# Side-chain swaps in a nanobody against a carboxymuconolactone decarboxylase-like protein

The starting design is a 112-residue nanobody modelled against a mostly helical surface of a bacterial carboxymuconolactone decarboxylase-like domain-containing protein.

Target: MKDYFDNMDVIEENLKYFTTNHEEVYKAYERYGKLVHESGPLDQKICWLIKIALSTASQYPFALRTHILKALKSGCSKEEIEHAIMLVAPTAGFPKTMEGILILRKVMEEVG

Starting design: EVQLVESGGGLVQAGGSLRLSCVASGIGALLYDVAWYRQPPGNERDWVATIRLKKPTYADSVKGRFTVSRDNAKNTLYLQMNSLEPEDTATYYCWDLIDPIWGQGTLVTVSS

Here is the predicted structure of the unmutated complex.
């Protein structure tokens, strides 16, 4: 299996660089994301499941991994997350869905 | 949200050991990807170690001497520091990579 998460220490350093050198921009970005999540009647679990489907369809493995972890923090089950990924297939294609399932399986093996 | 509190710092002689703790609390206080950083007096924060789910990585300067681990049941990250040197003197911080927040820090002083 291809390791989609090679160079994670480089990603961490880049995050530290950005949050340190562009702190106000990062805070605004975080606040914007929070406001979007809170702007309507959907609870946080549903918001993260929608974002999981979006990142699966967009083929952003790093974002998908982060969204899965955020969903787990919000109380989503593996089963709920997997269903959100499966919904991608009829709309955005089976290969993207298979990539998403593989990433979910890898994350769940490592969480446990 | 999630809050991080470091503890376990103190004064130790060179060659000694300390175990630092980082406790996560609050709504959604689950530790998945977390790092240890340290800030020597008058210097920038330097990366020490990261644990991403089950995979730890270390700065070259601490490899073989420091071990990072996690107890998910207690939402606690540990940094075991052995063979301490005066150059390890710093305030040690934990940092949540999924919800980027810093703890308040715990001071480690290594005397020669």
């Amino acid at each position: 299996m291809k390791d989609y998460f090679d160079n994670m220490d480089v990603i961490e350093e880049n995050l530290k660089y950005f949050t340190t050198n562009h702190e106000e921009v990062y805070k605004a970005y975080e606040r914007y994301g929070k406001l979007v999540h809170e702007s309507g009647p959907l609870d946080q679990k549903i918001c993260w499941l929608i974002k999981i489907a979006l990142s699966t369809a967009s083929q952003y493995p790093f974002a998908l991994r982060t969204h899965i972890l955020k969903a787990l923090k919000s109380g989503c089950s593996k089963e709920e997350i997997e269903h959100a990924i499966m919904l991608v297939a009829p709309t955005a294609g089976f290969p993207k869905t298979m990539e998403g399932i593989l990433i979910l399986r890898k994350v769940m093996e490592e969480v446990g | 949200e999630v809050q991080l509190v470091e503890s376990g710092g103190g004064l130790v002689q060179a060659g000694g050991s300390l175990r630092l703790s980082c406790v996560a609390s609050g709504i959604g206080a689950l530790l998945y990807d977390v790092a240890w950083y340290r800030q020597p007096p008058g210097n920038e924060r330097d990366w020490v170690a990261t644990i991403r789910l089950k995979k730890p990585t270390y700065a070259d300067s601490v490899k073989g001497r420091f071990t990072v681990s996690r107890d998910n049941a207690k939402n606690t990250l540990y940094l075991q520091m052995n063979s301490l040197e005066p150059e390890d003197t710093a305030t040690y911080y934990c940092w949540d990579l999924i919800d980027p927040i810093w703890g308040q820090g715990t001071l480690v002083t290594v005397s020669s």

Numbering is sequential along each chain, not by an antibody scheme. The binder's Tyr32, Leu53 and Ile98 cover a patch that includes target Leu69, Leu72, Val107 and Val111. Binder Asp33, Asp96 and Asp99 meet the target's basic Arg65, Lys70 and Lys73, while binder Arg52 pairs with target Glu12. All structures and effects described here come from computational prediction, not measurement.

## 1. Leu30Phe

The Leu30Phe variant is predicted to bind about as well as the starting design, which remains the current lead. Either residue at this CDR1 position rests against target Lys73 and hydrogen-bonds to it through the backbone, so the ring appears to add nothing.

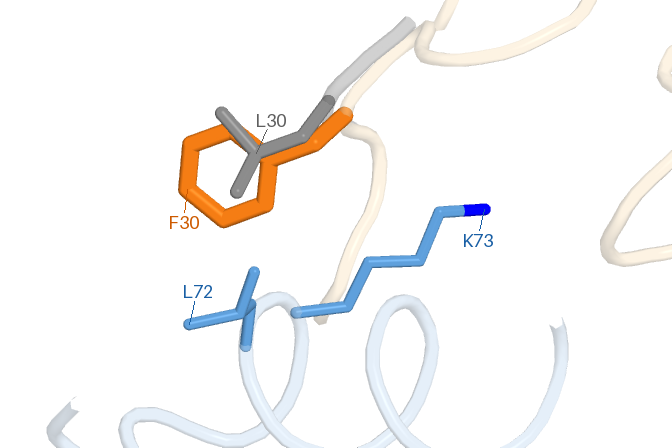
Leu30Phe, with the old side chain in gray, the new one in orange, and target Leu72 and Lys73 in blue. Throughout, dashed lines are the polar contacts of just the one model drawn; some don't hold up in repeat predictions, and the text doesn't count them.

## 2. Gly28Lys

Of the current lead and the Gly28Lys variant, neither is the clearly better predicted binder. The CDR1 glycine only grazes target Lys73, whereas lysine lies along Lys73, Ser74 and Gly75 and hydrogen-bonds to the Ser74 backbone. Binder Tyr37 loses its hydrogen bond to target Glu12, perhaps offsetting the gain, and the swap is not kept.

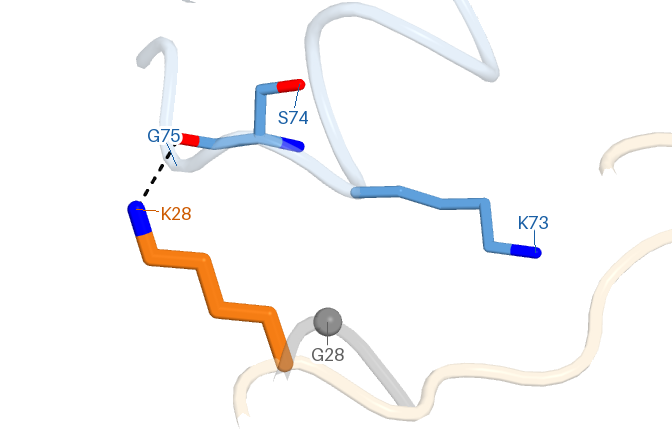
Gly28Lys near target Lys73, Ser74 and Gly75, with the old binder laid onto the new pose.

## 3. Leu53Trp

The Leu53Trp swap greatly decreases predicted affinity and is dropped. In CDR2, leucine fits against target Val107, Glu110 and Val111. The variant cannot be placed reliably, possibly because tryptophan is too bulky for this site.

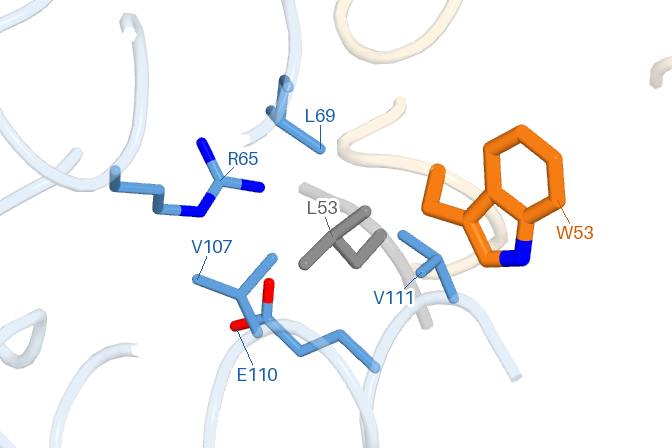
Leu53Trp with target Arg65, Leu69, Val107, Glu110 and Val111.

## 4. Leu53Glu + Asp96Glu + Asp99Glu

Once Leu53Glu + Asp96Glu + Asp99Glu is in the sequence, expected affinity is far lower, and the current lead stands. No dependable pose emerges. Glu53 would bring charge to the target's valines, and the longer CDR3 acids might disturb salt bridges to target Lys70 and Lys73, but these effects cannot be separated.

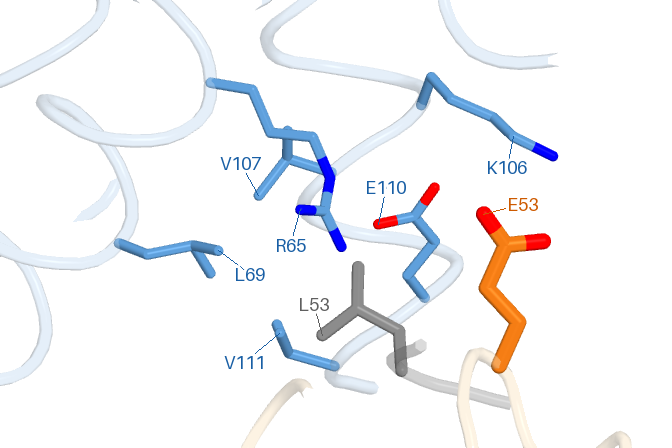
Leu53Glu with target Arg65, Leu69, Lys106, Val107, Glu110 and Val111.

## 5. Ala35Ser + Leu53Lys + Pro100Glu

The Ala35Ser + Leu53Lys + Pro100Glu variant is a much weaker predicted binder and is set aside. In the current lead, Ala35 brushes target Glu12 and Pro100 leans on target Tyr26; the variant's placement is uncertain. Losing the nonpolar Leu53 is again a plausible cause, though either other swap may contribute.

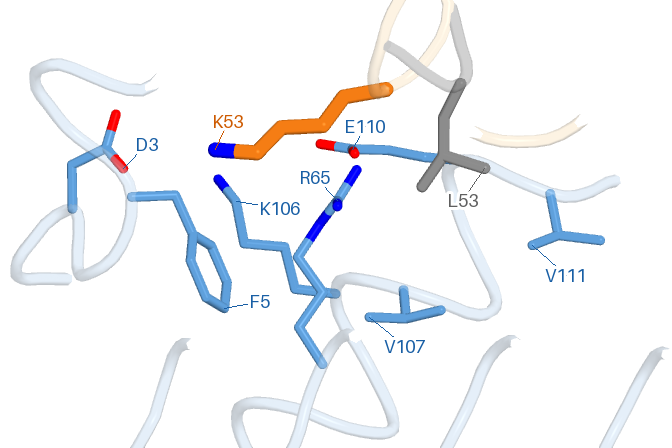
Leu53Lys, laid onto the earlier design's pose, among target residues including Val107, Glu110 and Val111.

## 6. Ile98Leu

Between the current lead and the Ile98Leu variant, the better predicted binder is the variant, which takes over. Both CDR3 isomers touch target Leu69, Lys70 and Lys73 and make a backbone hydrogen bond to Lys70, but the pose shifts. Binder Leu53 now also reaches target Arg65 and Leu69, and framework Asn72 hydrogen-bonds to the backbone of target Val111. Binder Tyr37 and Arg45 give up contacts with target Glu12 and Lys16. Moving the side-chain branch may let the binder settle more snugly over the nonpolar patch.

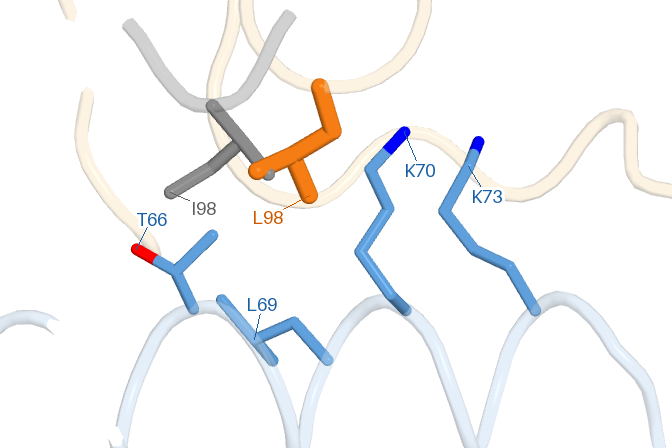
Ile98Leu with target Thr66, Leu69, Lys70 and Lys73.

## 7. Leu30Pro + Lys55Arg + Thr57Lys

Together, Leu30Pro + Lys55Arg + Thr57Lys increase computed affinity and are carried forward. The pose shifts again, and Pro30 keeps only the backbone hydrogen bond to target Lys73. In CDR2, where Lys55 and Thr57 made little contact, Arg55 forms salt bridges with target Asp3 and Glu110, despite the nearby positive Lys106, and Lys57 pairs with target Asp9 and Glu12. Matching this acidic surface is a likely explanation, although no swap is tested alone.

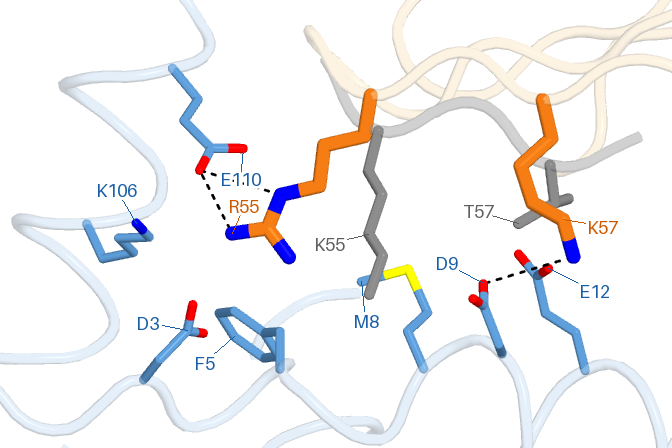
Lys55Arg + Thr57Lys among target residues including Asp3, Asp9, Glu12, Lys106 and Glu110.

## 8. Lys54His

With Lys54His in place, predicted affinity is lower, so lysine stays. This CDR2 residue trades packing against target Glu110 for a hydrogen bond to the backbone of target Val111. Binder Thr50 and Ile101 gain contacts, yet a long, positive side chain seems to suit this acidic neighbourhood better.

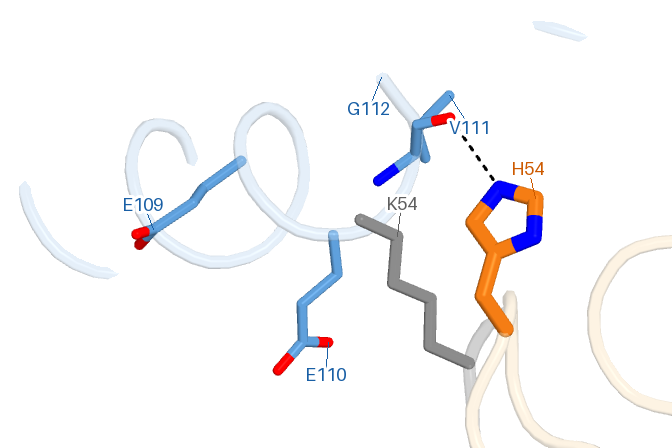
Lys54His with target Glu109, Glu110, Val111 and Gly112.

## 9. Tyr32Lys

The Tyr32Lys variant is modelled as a far weaker binder than the current lead and is discarded. The CDR1 tyrosine spans target Leu69, Leu72, Lys73 and Val111, whereas the variant finds no convincing position. A flexible, charged chain is probably a poor substitute for a broad ring on this largely nonpolar surface.

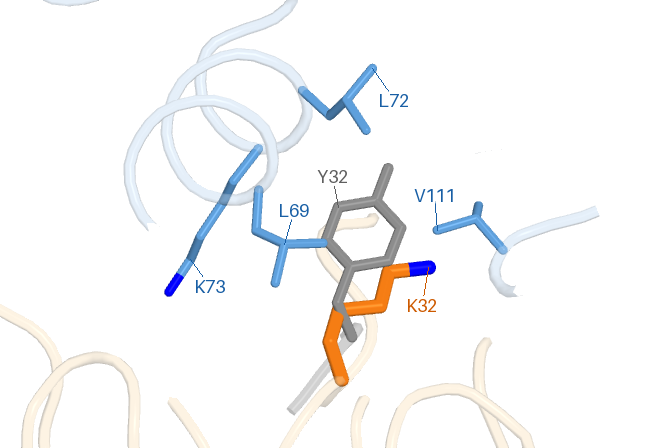
Tyr32Lys with target Leu69, Leu72, Lys73 and Val111.

## 10. Pro30Ala + Arg55Ile + Asp99Val

Of the current lead and the Pro30Ala + Arg55Ile + Asp99Val variant, the lead remains by far the better predicted binder. The variant's contacts cannot be assigned with confidence. Isoleucine cannot reproduce the Arg55 salt bridges to target Asp3 and Glu110, valine removes an acid beside target Lys73, and alanine may loosen CDR1. Any of these could matter.

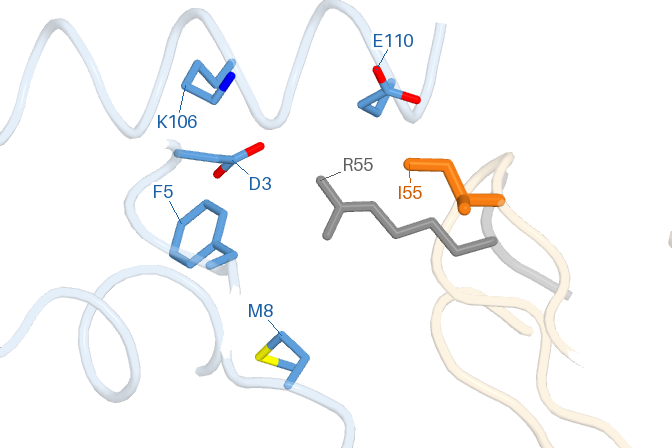
Arg55Ile with target Asp3, Phe5, Met8, Lys106 and Glu110.

## 11. Gly28Gln

The Gly28Gln swap decreases modelled affinity and is not retained. In the current lead, the Gly28 backbone now hydrogen-bonds to target Lys73, while glutamine makes no lasting contact. This pose may depend on glycine's flexibility more than the starting one, in which lysine is tolerated.

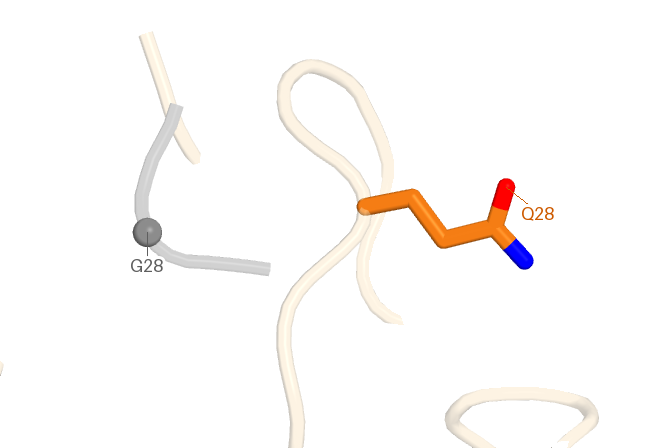
Gly28Gln, with the old binder laid onto the new pose and no target residue close enough to draw.

## 12. Asp33Glu

Once Asp33Glu is introduced, expected affinity is essentially unchanged, and aspartate stays. Both acids form a salt bridge from CDR1 to target Arg65. Glutamate also touches target Leu69 without evident benefit, suggesting that the pairing accepts either length.

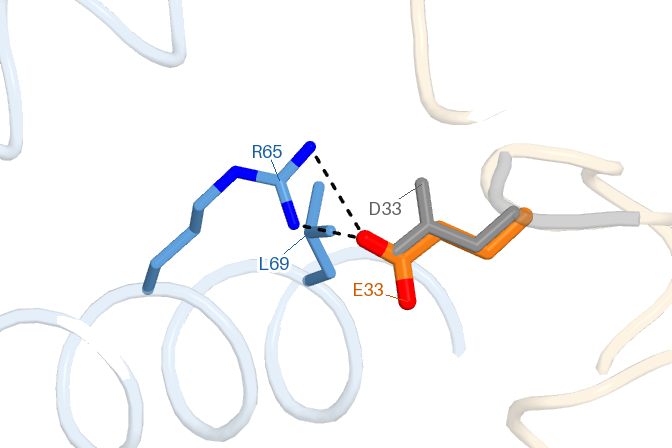
Asp33Glu with target Arg65 and Leu69.

## 13. Gly28Ser

The Gly28Ser variant is predicted to bind more weakly than the current lead and is dropped. The backbone hydrogen bond to target Lys73 again disappears, although binder Thr50 gains contact with target Glu12. Even a small side chain appears to disturb the loop in this pose.

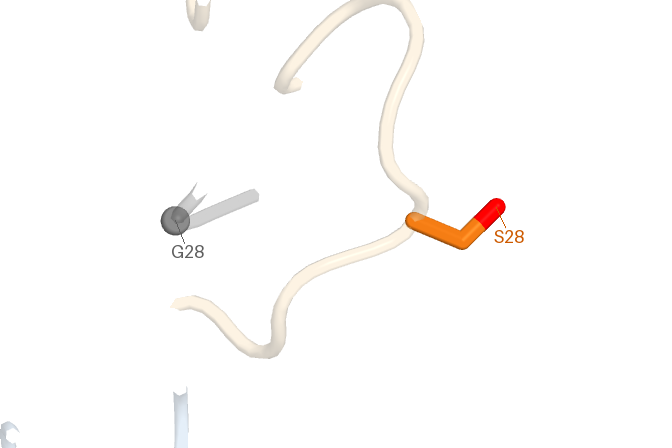
Gly28Ser, with the old binder laid onto the new pose and no target residue within drawing range.

## 14. Asp33Pro

Between the current lead and the Asp33Pro variant, the prediction strongly favors keeping the lead. Proline removes the charge that pairs with target Arg65, and no reliable complex results. Its ring may also distort the backbone beside binder Tyr32.

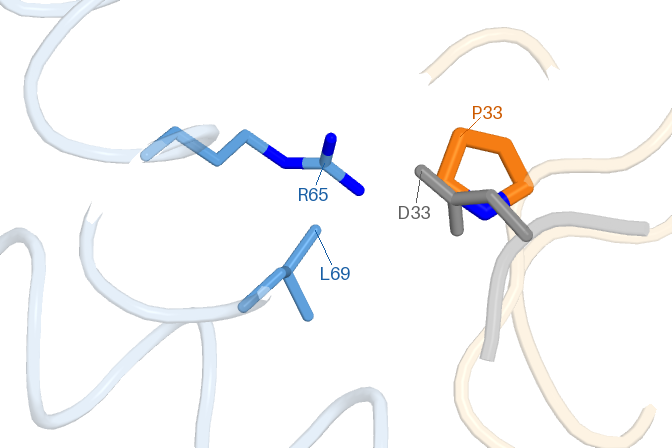
Asp33Pro with target Arg65 and Leu69.

## 15. Tyr32His

The Tyr32His swap sharply decreases predicted affinity and is rejected. Histidine still meets target Leu69 and Lys73 but no longer reaches Leu72 or Val111, and new contacts from binder Thr50 and Ile101 do not compensate. Taken with Tyr32Lys, this suggests a need for a large ring that covers the whole patch.

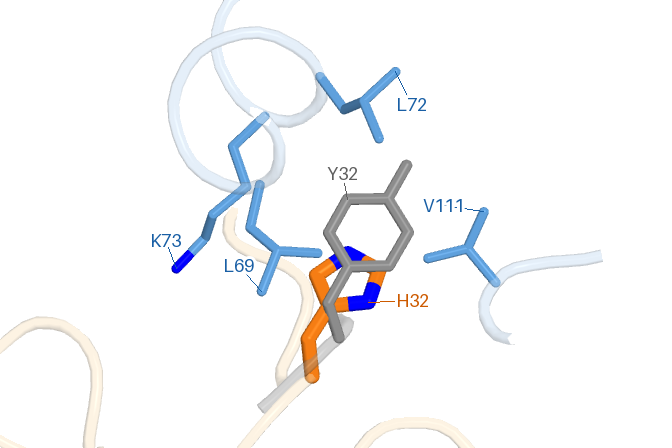
Tyr32His with target Leu69, Leu72, Lys73 and Val111.

## 16. Pro100Lys

With Pro100Lys in the sequence, computed affinity is much higher, and the variant becomes the current lead. The CDR3 proline scarcely reaches target Glu30, whereas lysine forms a salt bridge with it. Engaging this previously unpaired acid probably accounts for the gain.

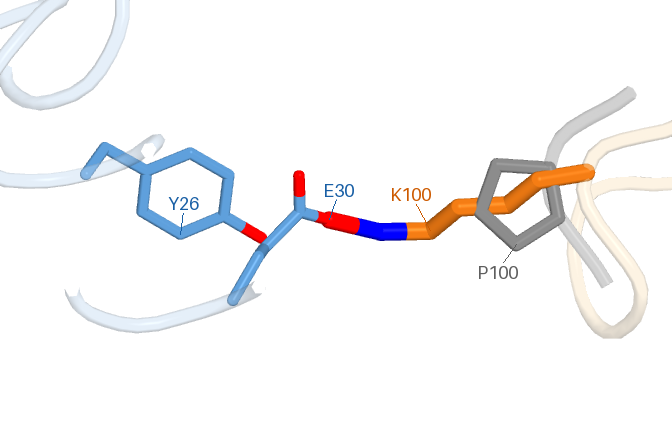
Pro100Lys with target Tyr26 and Glu30.

## 17. Asp99Tyr

The Asp99Tyr variant is a weaker predicted binder than the current lead, which is retained. Tyrosine stays against target Lys73 but forfeits aspartate's salt bridges to Lys70 and Lys73. Binder Leu98 also loses its backbone hydrogen bond to target Lys70, while binder Arg55 gains contact with target Phe5. The target's lysines seem to prefer an acid to packing alone.

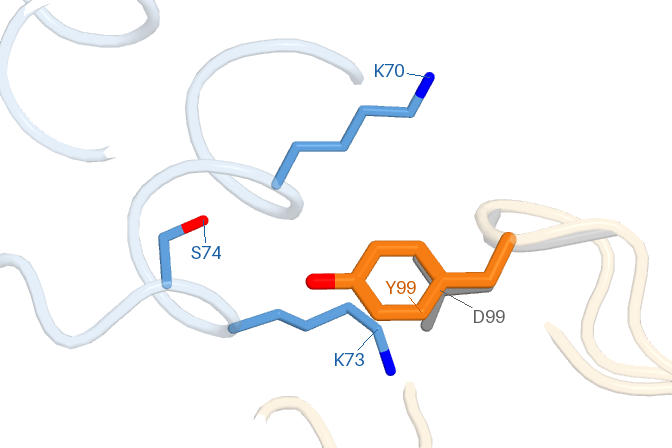
Asp99Tyr with target Lys70, Lys73 and Ser74.

## The final design and what the target wants

The best design comes from trial 16 and carries Leu30Pro + Lys55Arg + Thr57Lys + Ile98Leu + Pro100Lys. It is predicted to bind far better than the start, with a confidently modelled interface.

Final design: EVQLVESGGGLVQAGGSLRLSCVASGIGAPLYDVAWYRQPPGNERDWVATIRLKRPKYADSVKGRFTVSRDNAKNTLYLQMNSLEPEDTATYYCWDLLDKIWGQGTLVTVSS

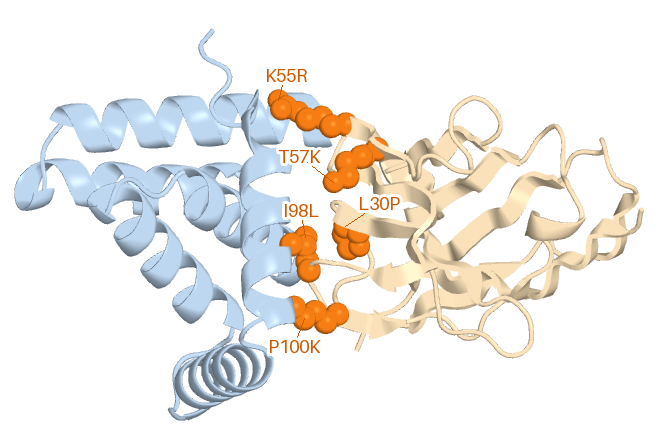
The final complex, with the target in pale blue, the binder in pale orange and the side chains that differ from the start as orange spheres.

The predictions favor a closely fitted nonpolar centre, with binder Tyr32, Leu53 and Leu98 covering the surface around target Leu69 and Val111. Position 32 does best with its large aromatic ring, and position 98 with leucine over isoleucine. Every variant with bulk or charge at 53 fares much worse, though only tryptophan is tested alone.

Around that centre, they favor complementary charges. Binder acids at 33, 96 and 99 face target Arg65, Lys70 and Lys73. Long basic side chains at 52, 54, 55 and 57 face target Asp3, Asp9, Glu12 and Glu110, and lysine at 100, opposite target Glu30, gives the largest predicted gain from a single swap. In the final pose, glycine is preferred at 28 and its backbone meets target Lys73. The changes to avoid are those that shrink or crowd the centre, put proline at 33, or give up a charge pair, since extra contacts elsewhere do not reliably raise predicted affinity.